# Antibody Fv variants against Peptoniphilus coxii chorismate mutase

Target, chorismate mutase: MERLRMEIDAIDDDVIRLLEKRFALSRAIGEEKKKEKREVKDGKRETFILEKIEKLAPEYNGEIALLYARLFELSRGLQA

Starting Fv, numbered sequentially along each chain: VH: EVQLVESGGGLVQPGGSLRLSCAASGFTSVFFLIHWVRQAPGKGLEWVGWILDIAGTTDYADSVKGRFTISADTSKNTAYLQMNSLRAEDTAVYYCARYREKKFYWGQGTLVTVSS VL: DIQMTQSPSSLSASVGDRVTITCRASQDIYDYFAWYQQKPGKAPKLLIYSADTLHSGVPSRFSGSGSGTDFTLTISSLQPEDFATYYCQQDYRDPLTFGQGTKVEIK

In silico complex, binder last:
């Protein structure tokens, strides 16, 4: 039990740092879209990522897809 | 094998409403990106809009904004096109098309005729 | 909006002829481009996606080329079943847009 929790804690440290980097990039992408007057919505880009999840994480595809749907919503909020 | 079946087309008077369905089968994915595309008799293809169901996002052609609404029921693998304030120029065969792996998979279409 | 201009609007050719249809995009769309075949009363049938990739089950006499703004569909040896209207499509940006069509008639 304790060993498994320590392993999750280490993974969560990495996940949190990667999410921070990802949101920073999402904000930067939003600034580029404003310069080009592009729509924030990008259904094909989001579909590409969802398809990648199916290939990389087939066992937890459903869970990760739902997580990414929320991540997309938050990312679009940063880009607006 | 992915299959898309449109239904709900018919004859409707100008100003009327109609709801189309696009039932998808043959895949196990937890999401879909569905486009609606229409073709007036003897004319080319015109994009209407799309929905990505898991993200809850949609977009529409300017010609239908405010009159048409795309929705989805992920549990039924079905997208819907609600058409309100119909005009004669909305007369067309309406296709749904699923975007997957850089390709569009098309249904067979359903005819909507707007005439008095 | 990205305009797709097909050429020619129609053509007549004999069985066995090499047929070329072109499509020009009003801006760079890279390879976000597809060719479709449509027969009367039927839905569009995908021929080529990603500009040059032949869709499964499509005869090898069909080929696509190009990137950026200029794209070509080639039928190397026209067959009687190739009588149809052909459409190009960009899917780089909304609204998705299609060429006006090229009707191919067999002499």

All structures and binding outcomes described here come from computation, not from experiment.

1. Heavy T57L and Y99L with light Y32A and Y92L are predicted to weaken binding greatly. In the parent, heavy T57 (CDR-H2) rests against target R76 and heavy Y99 (CDR-H3) against target K44 and T47, while both light tyrosines graze K44. The variant cannot be placed reliably, so its contacts offer no explanation. The starting design remains the parent.

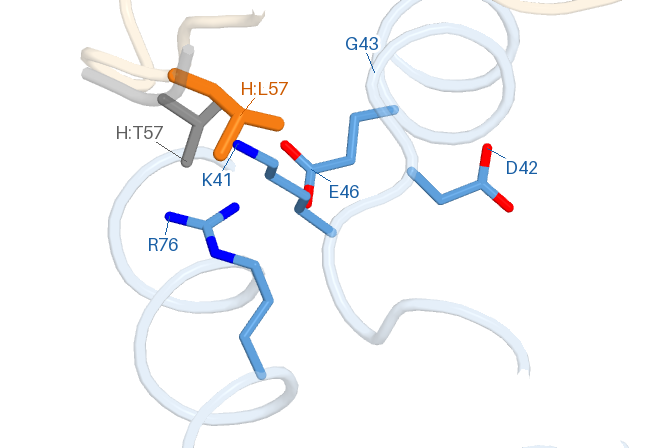
Heavy T57L near target K41, E46 and R76, with the old side chain gray, the new one orange and target residues blue. Here and below, any dashes link polar atoms that lie close in one sampled model; the text goes by what most predictions agree on, which may be fewer bonds.

2. Heavy A55T with light Y92D and L96D is predicted to strengthen binding. In CDR-L3, light D92 gains a salt bridge and a backbone hydrogen bond to target R38, and light D96 takes over the salt bridge to target K44 from light D91. Heavy T55 meets target A69, and heavy T57 now hydrogen-bonds to target R76. Charge pairing plausibly contributes, though no mutation is tested alone. This variant becomes the parent.

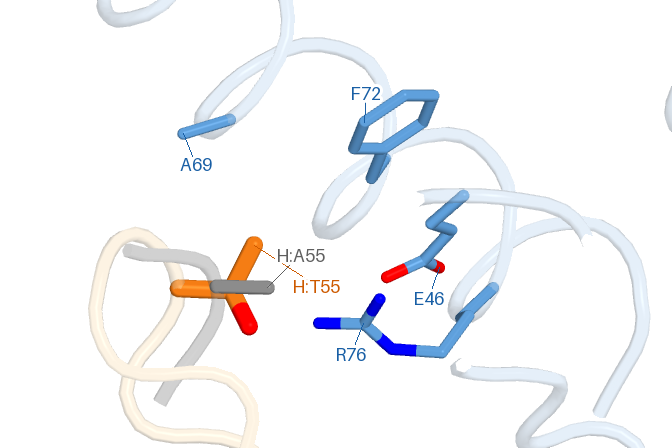
Heavy A55T beside target E46, A69, F72 and R76.

3. Heavy L33N and D59H are predicted to be helpful. In CDR-H1, heavy 33 trades packing against target G43, K44 and T47 for a hydrogen bond to T47. Heavy H59 lies against target E39, where the aspartate had set acid beside acid, so relief of repulsion may contribute. Both mutations carry forward.

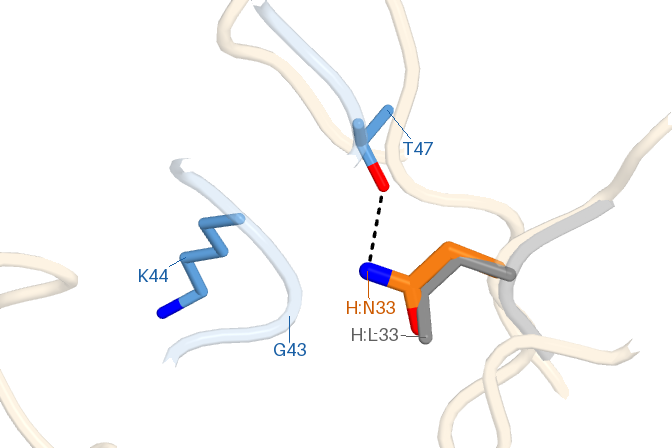
Heavy L33N beside target G43, K44 and T47.

4. The variant with heavy H59N and F104Y and light Y32S and D52T is predicted to strengthen binding. Hydrogen bonds replace simple packing, from heavy N59 to target E39 and from heavy Y104 to target K44. Neither light position has a lasting target contact before or after, making the heavy mutations the likelier cause. All four join the parent.

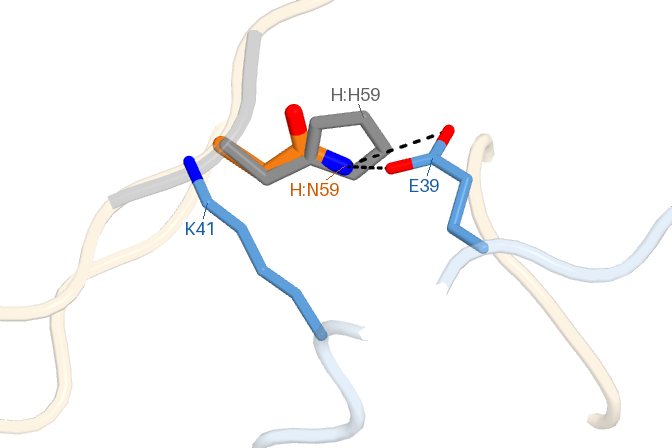
Heavy H59N with target E39 and K41.

5. Heavy T57D with light D92E and D96W is predicted to be very harmful. Heavy D57 forms a salt bridge with target R76 but sits near the acidic target E46. Light E92 keeps the bridge to target R38 without the backbone hydrogen bond. Target K44 loses its bonds to light 96 and heavy Y104, which a restored bridge from light D91 apparently cannot offset. The parent stays.

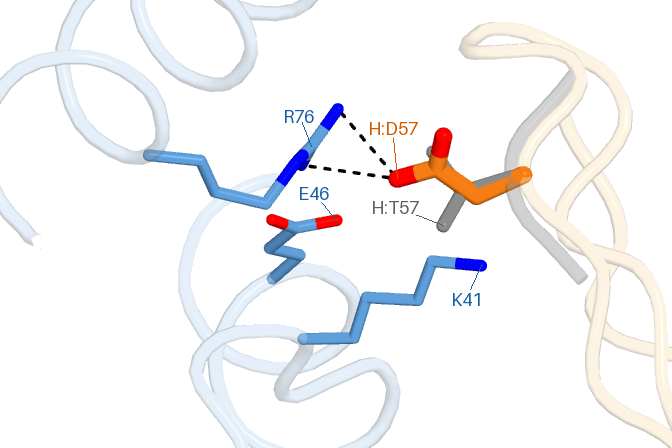
Heavy T57D among target K41, E46 and R76.

6. Heavy V30S and N59H with light R93Y are predicted to weaken binding sharply. Light Y93 lies against target R38, removing a like-charge pairing, and heavy 30 stays marginal. Heavy H59 gives up the hydrogen bond to target E39, a possible cost that agrees with variant 4. The mutations are dropped.

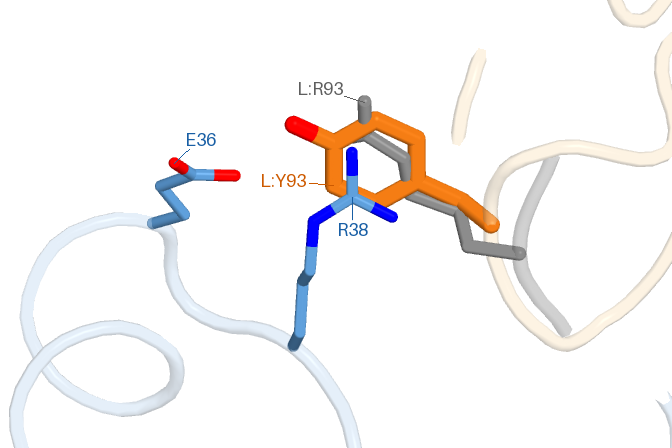
Light R93Y near target E36 and R38.

7. Combining heavy N33E and T55Q with light D92M and R93S is predicted to be strongly harmful. Heavy E33 still hydrogen-bonds to target T47, and heavy Q55 reaches target F72 and the A69 backbone. However, light M92 abandons target R38, light S93 makes no lasting contact, and heavy W50 and T57 leave target K41. These losses probably outweigh the gains, and the parent stands.

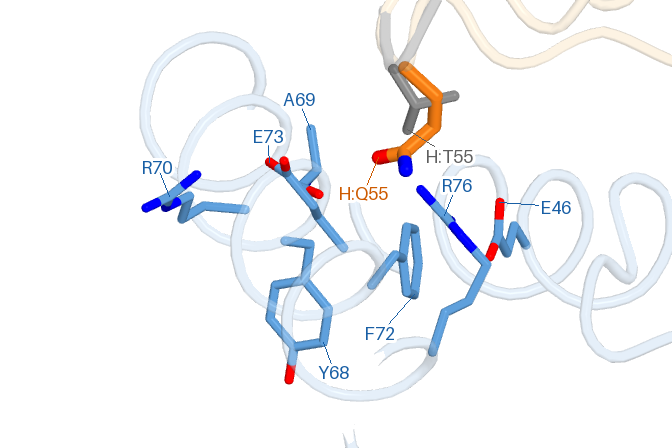
Heavy T55Q near target A69, F72 and R76.

8. Heavy W50F and R100N with light Y30W are predicted to weaken binding markedly. Heavy R100 in CDR-H3 forms salt bridges with target E51 and E54, whereas the neutral asparagine only hydrogen-bonds to E51. The smaller heavy F50 keeps target G43 but loses K41, and light 30 remains peripheral. Either heavy mutation could explain the result, and nothing is kept.

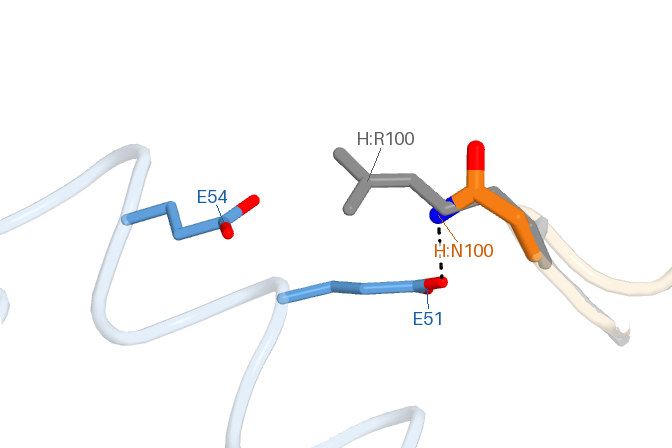
Heavy R100N with target E51 and E54.

9. Heavy S29G with light Y30N, R93L and D96R is predicted to be highly harmful. Heavy G29 lacks the hydroxyl that bonded to target E54. Light L93 settles against target R38, while light N30 is out of contact. Light R96 puts a positive charge where an acid paired with target K44, a likely penalty. The parent is unchanged.

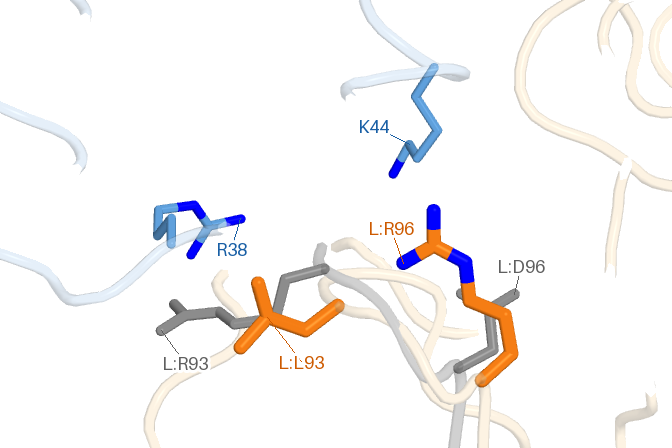
Light R93L and D96R with target R38 and K44.

10. Together, heavy Y99V and light R93D are predicted to weaken binding severely. Valine loses the tyrosine's packing against target K44 and T47, and heavy N33 also lets go of T47. Light D93 merely brushes target K44 instead of pairing with R38. New salt bridges form elsewhere, but seemingly cannot replace the lost packing. Neither mutation is retained.

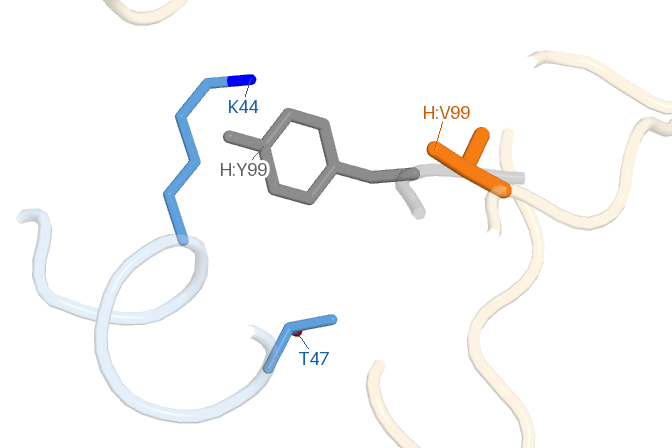
Heavy Y99V beside target K44 and T47.

11. Heavy V30I, F31L, T55N and E101D are predicted to be very harmful. Heavy F31 in CDR-H1 covers target L50, E51 and E54, but neither heavy L31 nor I30 holds a contact. Heavy D101 brings its charge near target E51, which loses its bridge to heavy R100. A new hydrogen bond from heavy N55 to the target A69 backbone appears insufficient. The parent remains.

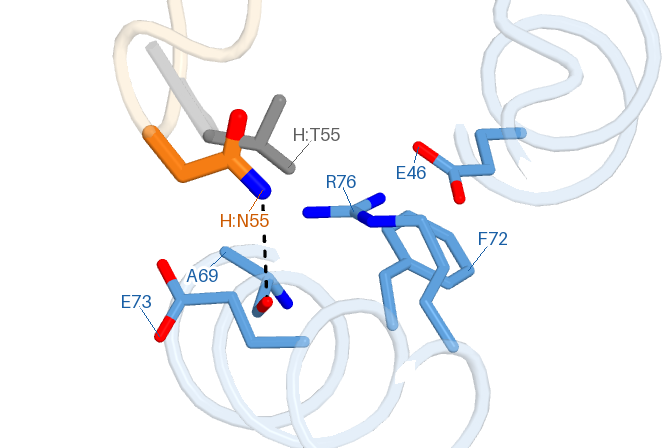
Heavy T55N near target A69, F72 and E73.

12. Heavy K102W with light D91Y, D92L and D96Y is predicted to weaken binding greatly. In the parent, heavy K102 leans on target F48 and these CDR-L3 aspartates engage target R38 and K44. Removing the acids is a plausible cause, but modelling yields no dependable complex to inspect. The variant is set aside.

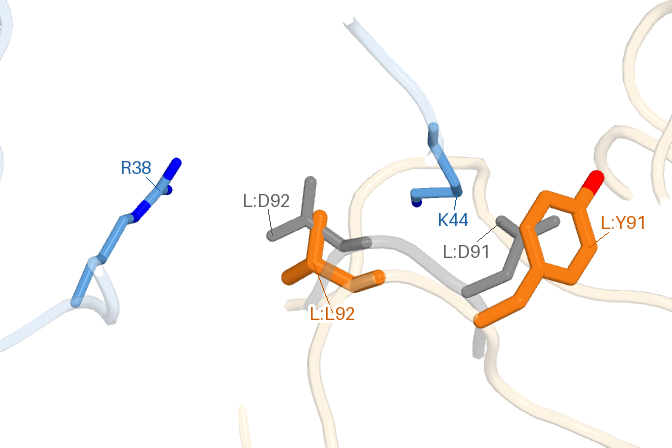
Light D91Y and D92L with target R38 and K44.

13. Heavy F31L and L52M with light Y30K are predicted to be strongly harmful. Heavy M52 extends its contact from target L50 to G43, E46 and T47, yet heavy L31 again disengages, and heavy S29 and N33 lose their hydrogen bonds. Light K30 adds positive charge beside target R38. With variant 11, this suggests that the heavy F31 ring matters. The parent is kept.

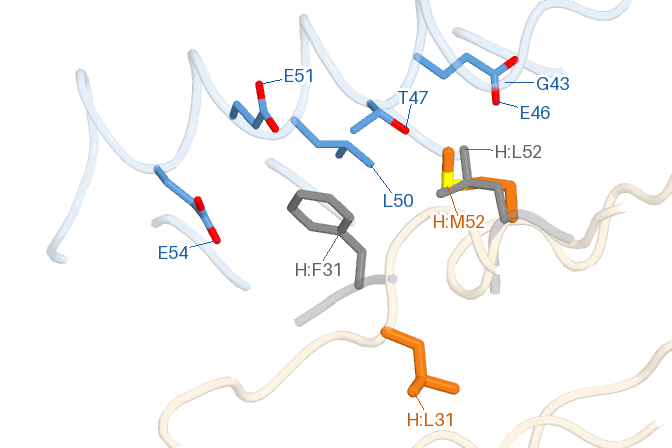
Heavy L52M and F31L along target E46, T47, L50, E51 and E54.

14. Heavy S29K, T57V, T58Y and N59G are predicted to weaken binding substantially. Heavy Y58 spreads over target K41, G43 and E46, hydrogen-bonding to the last. Meanwhile heavy K29, V57 and G59 forfeit hydrogen bonds to target E54, R76 and E39, respectively, which may cost more than the tyrosine adds. None carries forward.

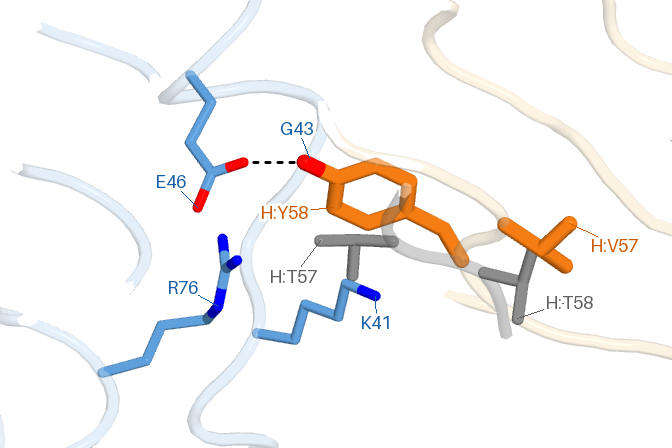
Heavy T58Y and T57V near target K41, G43, E46 and R76.

15. Heavy N33V, T57I and N59T with light D91Y are predicted to be highly harmful. Heavy V33 and I57 still touch target T47 and R76, but their side chains cannot hydrogen-bond, and heavy T59 loses target E39. Light Y91 preserves the contacts with target K44. Nonpolar contact seems a poor substitute for the polar bonds, and the parent holds.

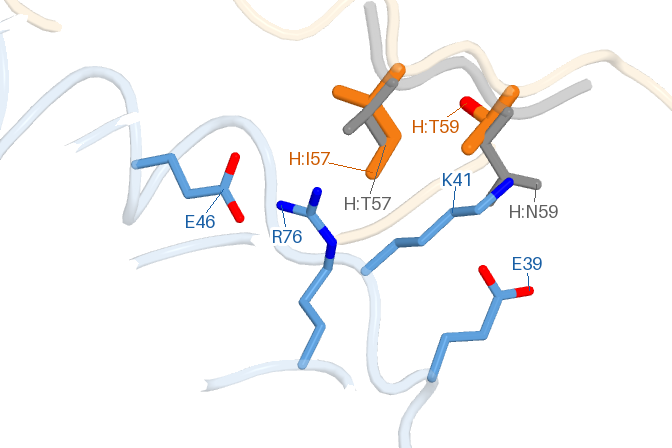
Heavy T57I and N59T near target E39, K41 and R76.

The best design is variant 4, predicted to bind far more strongly than the start. It carries heavy L33N, A55T, D59N and F104Y with light Y32S, D52T, Y92D and L96D.

Final Fv: VH: EVQLVESGGGLVQPGGSLRLSCAASGFTSVFFNIHWVRQAPGKGLEWVGWILDITGTTNYADSVKGRFTISADTSKNTAYLQMNSLRAEDTAVYYCARYREKKYYWGQGTLVTVSS VL: DIQMTQSPSSLSASVGDRVTITCRASQDIYDSFAWYQQKPGKAPKLLIYSATTLHSGVPSRFSGSGSGTDFTLTISSLQPEDFATYYCQQDDRDPDTFGQGTKVEIK

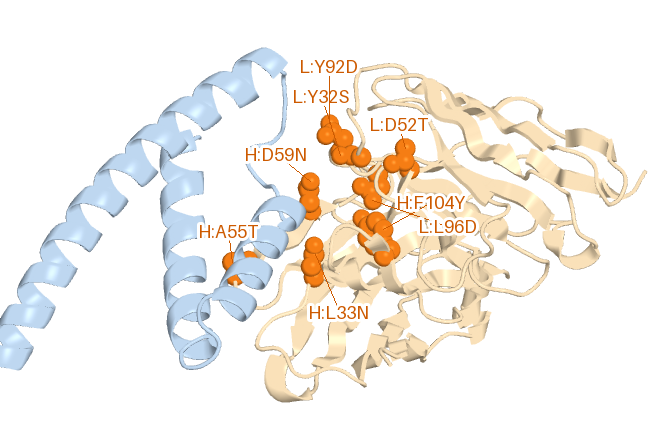
The final complex, with the target pale blue, the binder pale orange and side chains that differ from the start as orange spheres.

The predictions favor a binder that matches the target's charged patches: aspartates at light 92 and 96 for target R38 and K44, and arginine at heavy 100 for target E51 and E54. They also favor neutral hydrogen-bonding side chains, with heavy S29, N33, T57, N59 and Y104 facing target E54, T47, R76, E39 and K44, respectively. Aromatic packing comes from heavy F31, W50 and Y99, while heavy I54 and T55 cover the helix around target A69.

The predictions disfavor shrinking those aromatics, stripping acids from CDR-L3 or trading hydrogen bonds for hydrophobic bulk. Light R93 sits near a like charge, yet no variant replacing it improves on its parent. Because every variant combines mutations, each single-position preference remains an inference.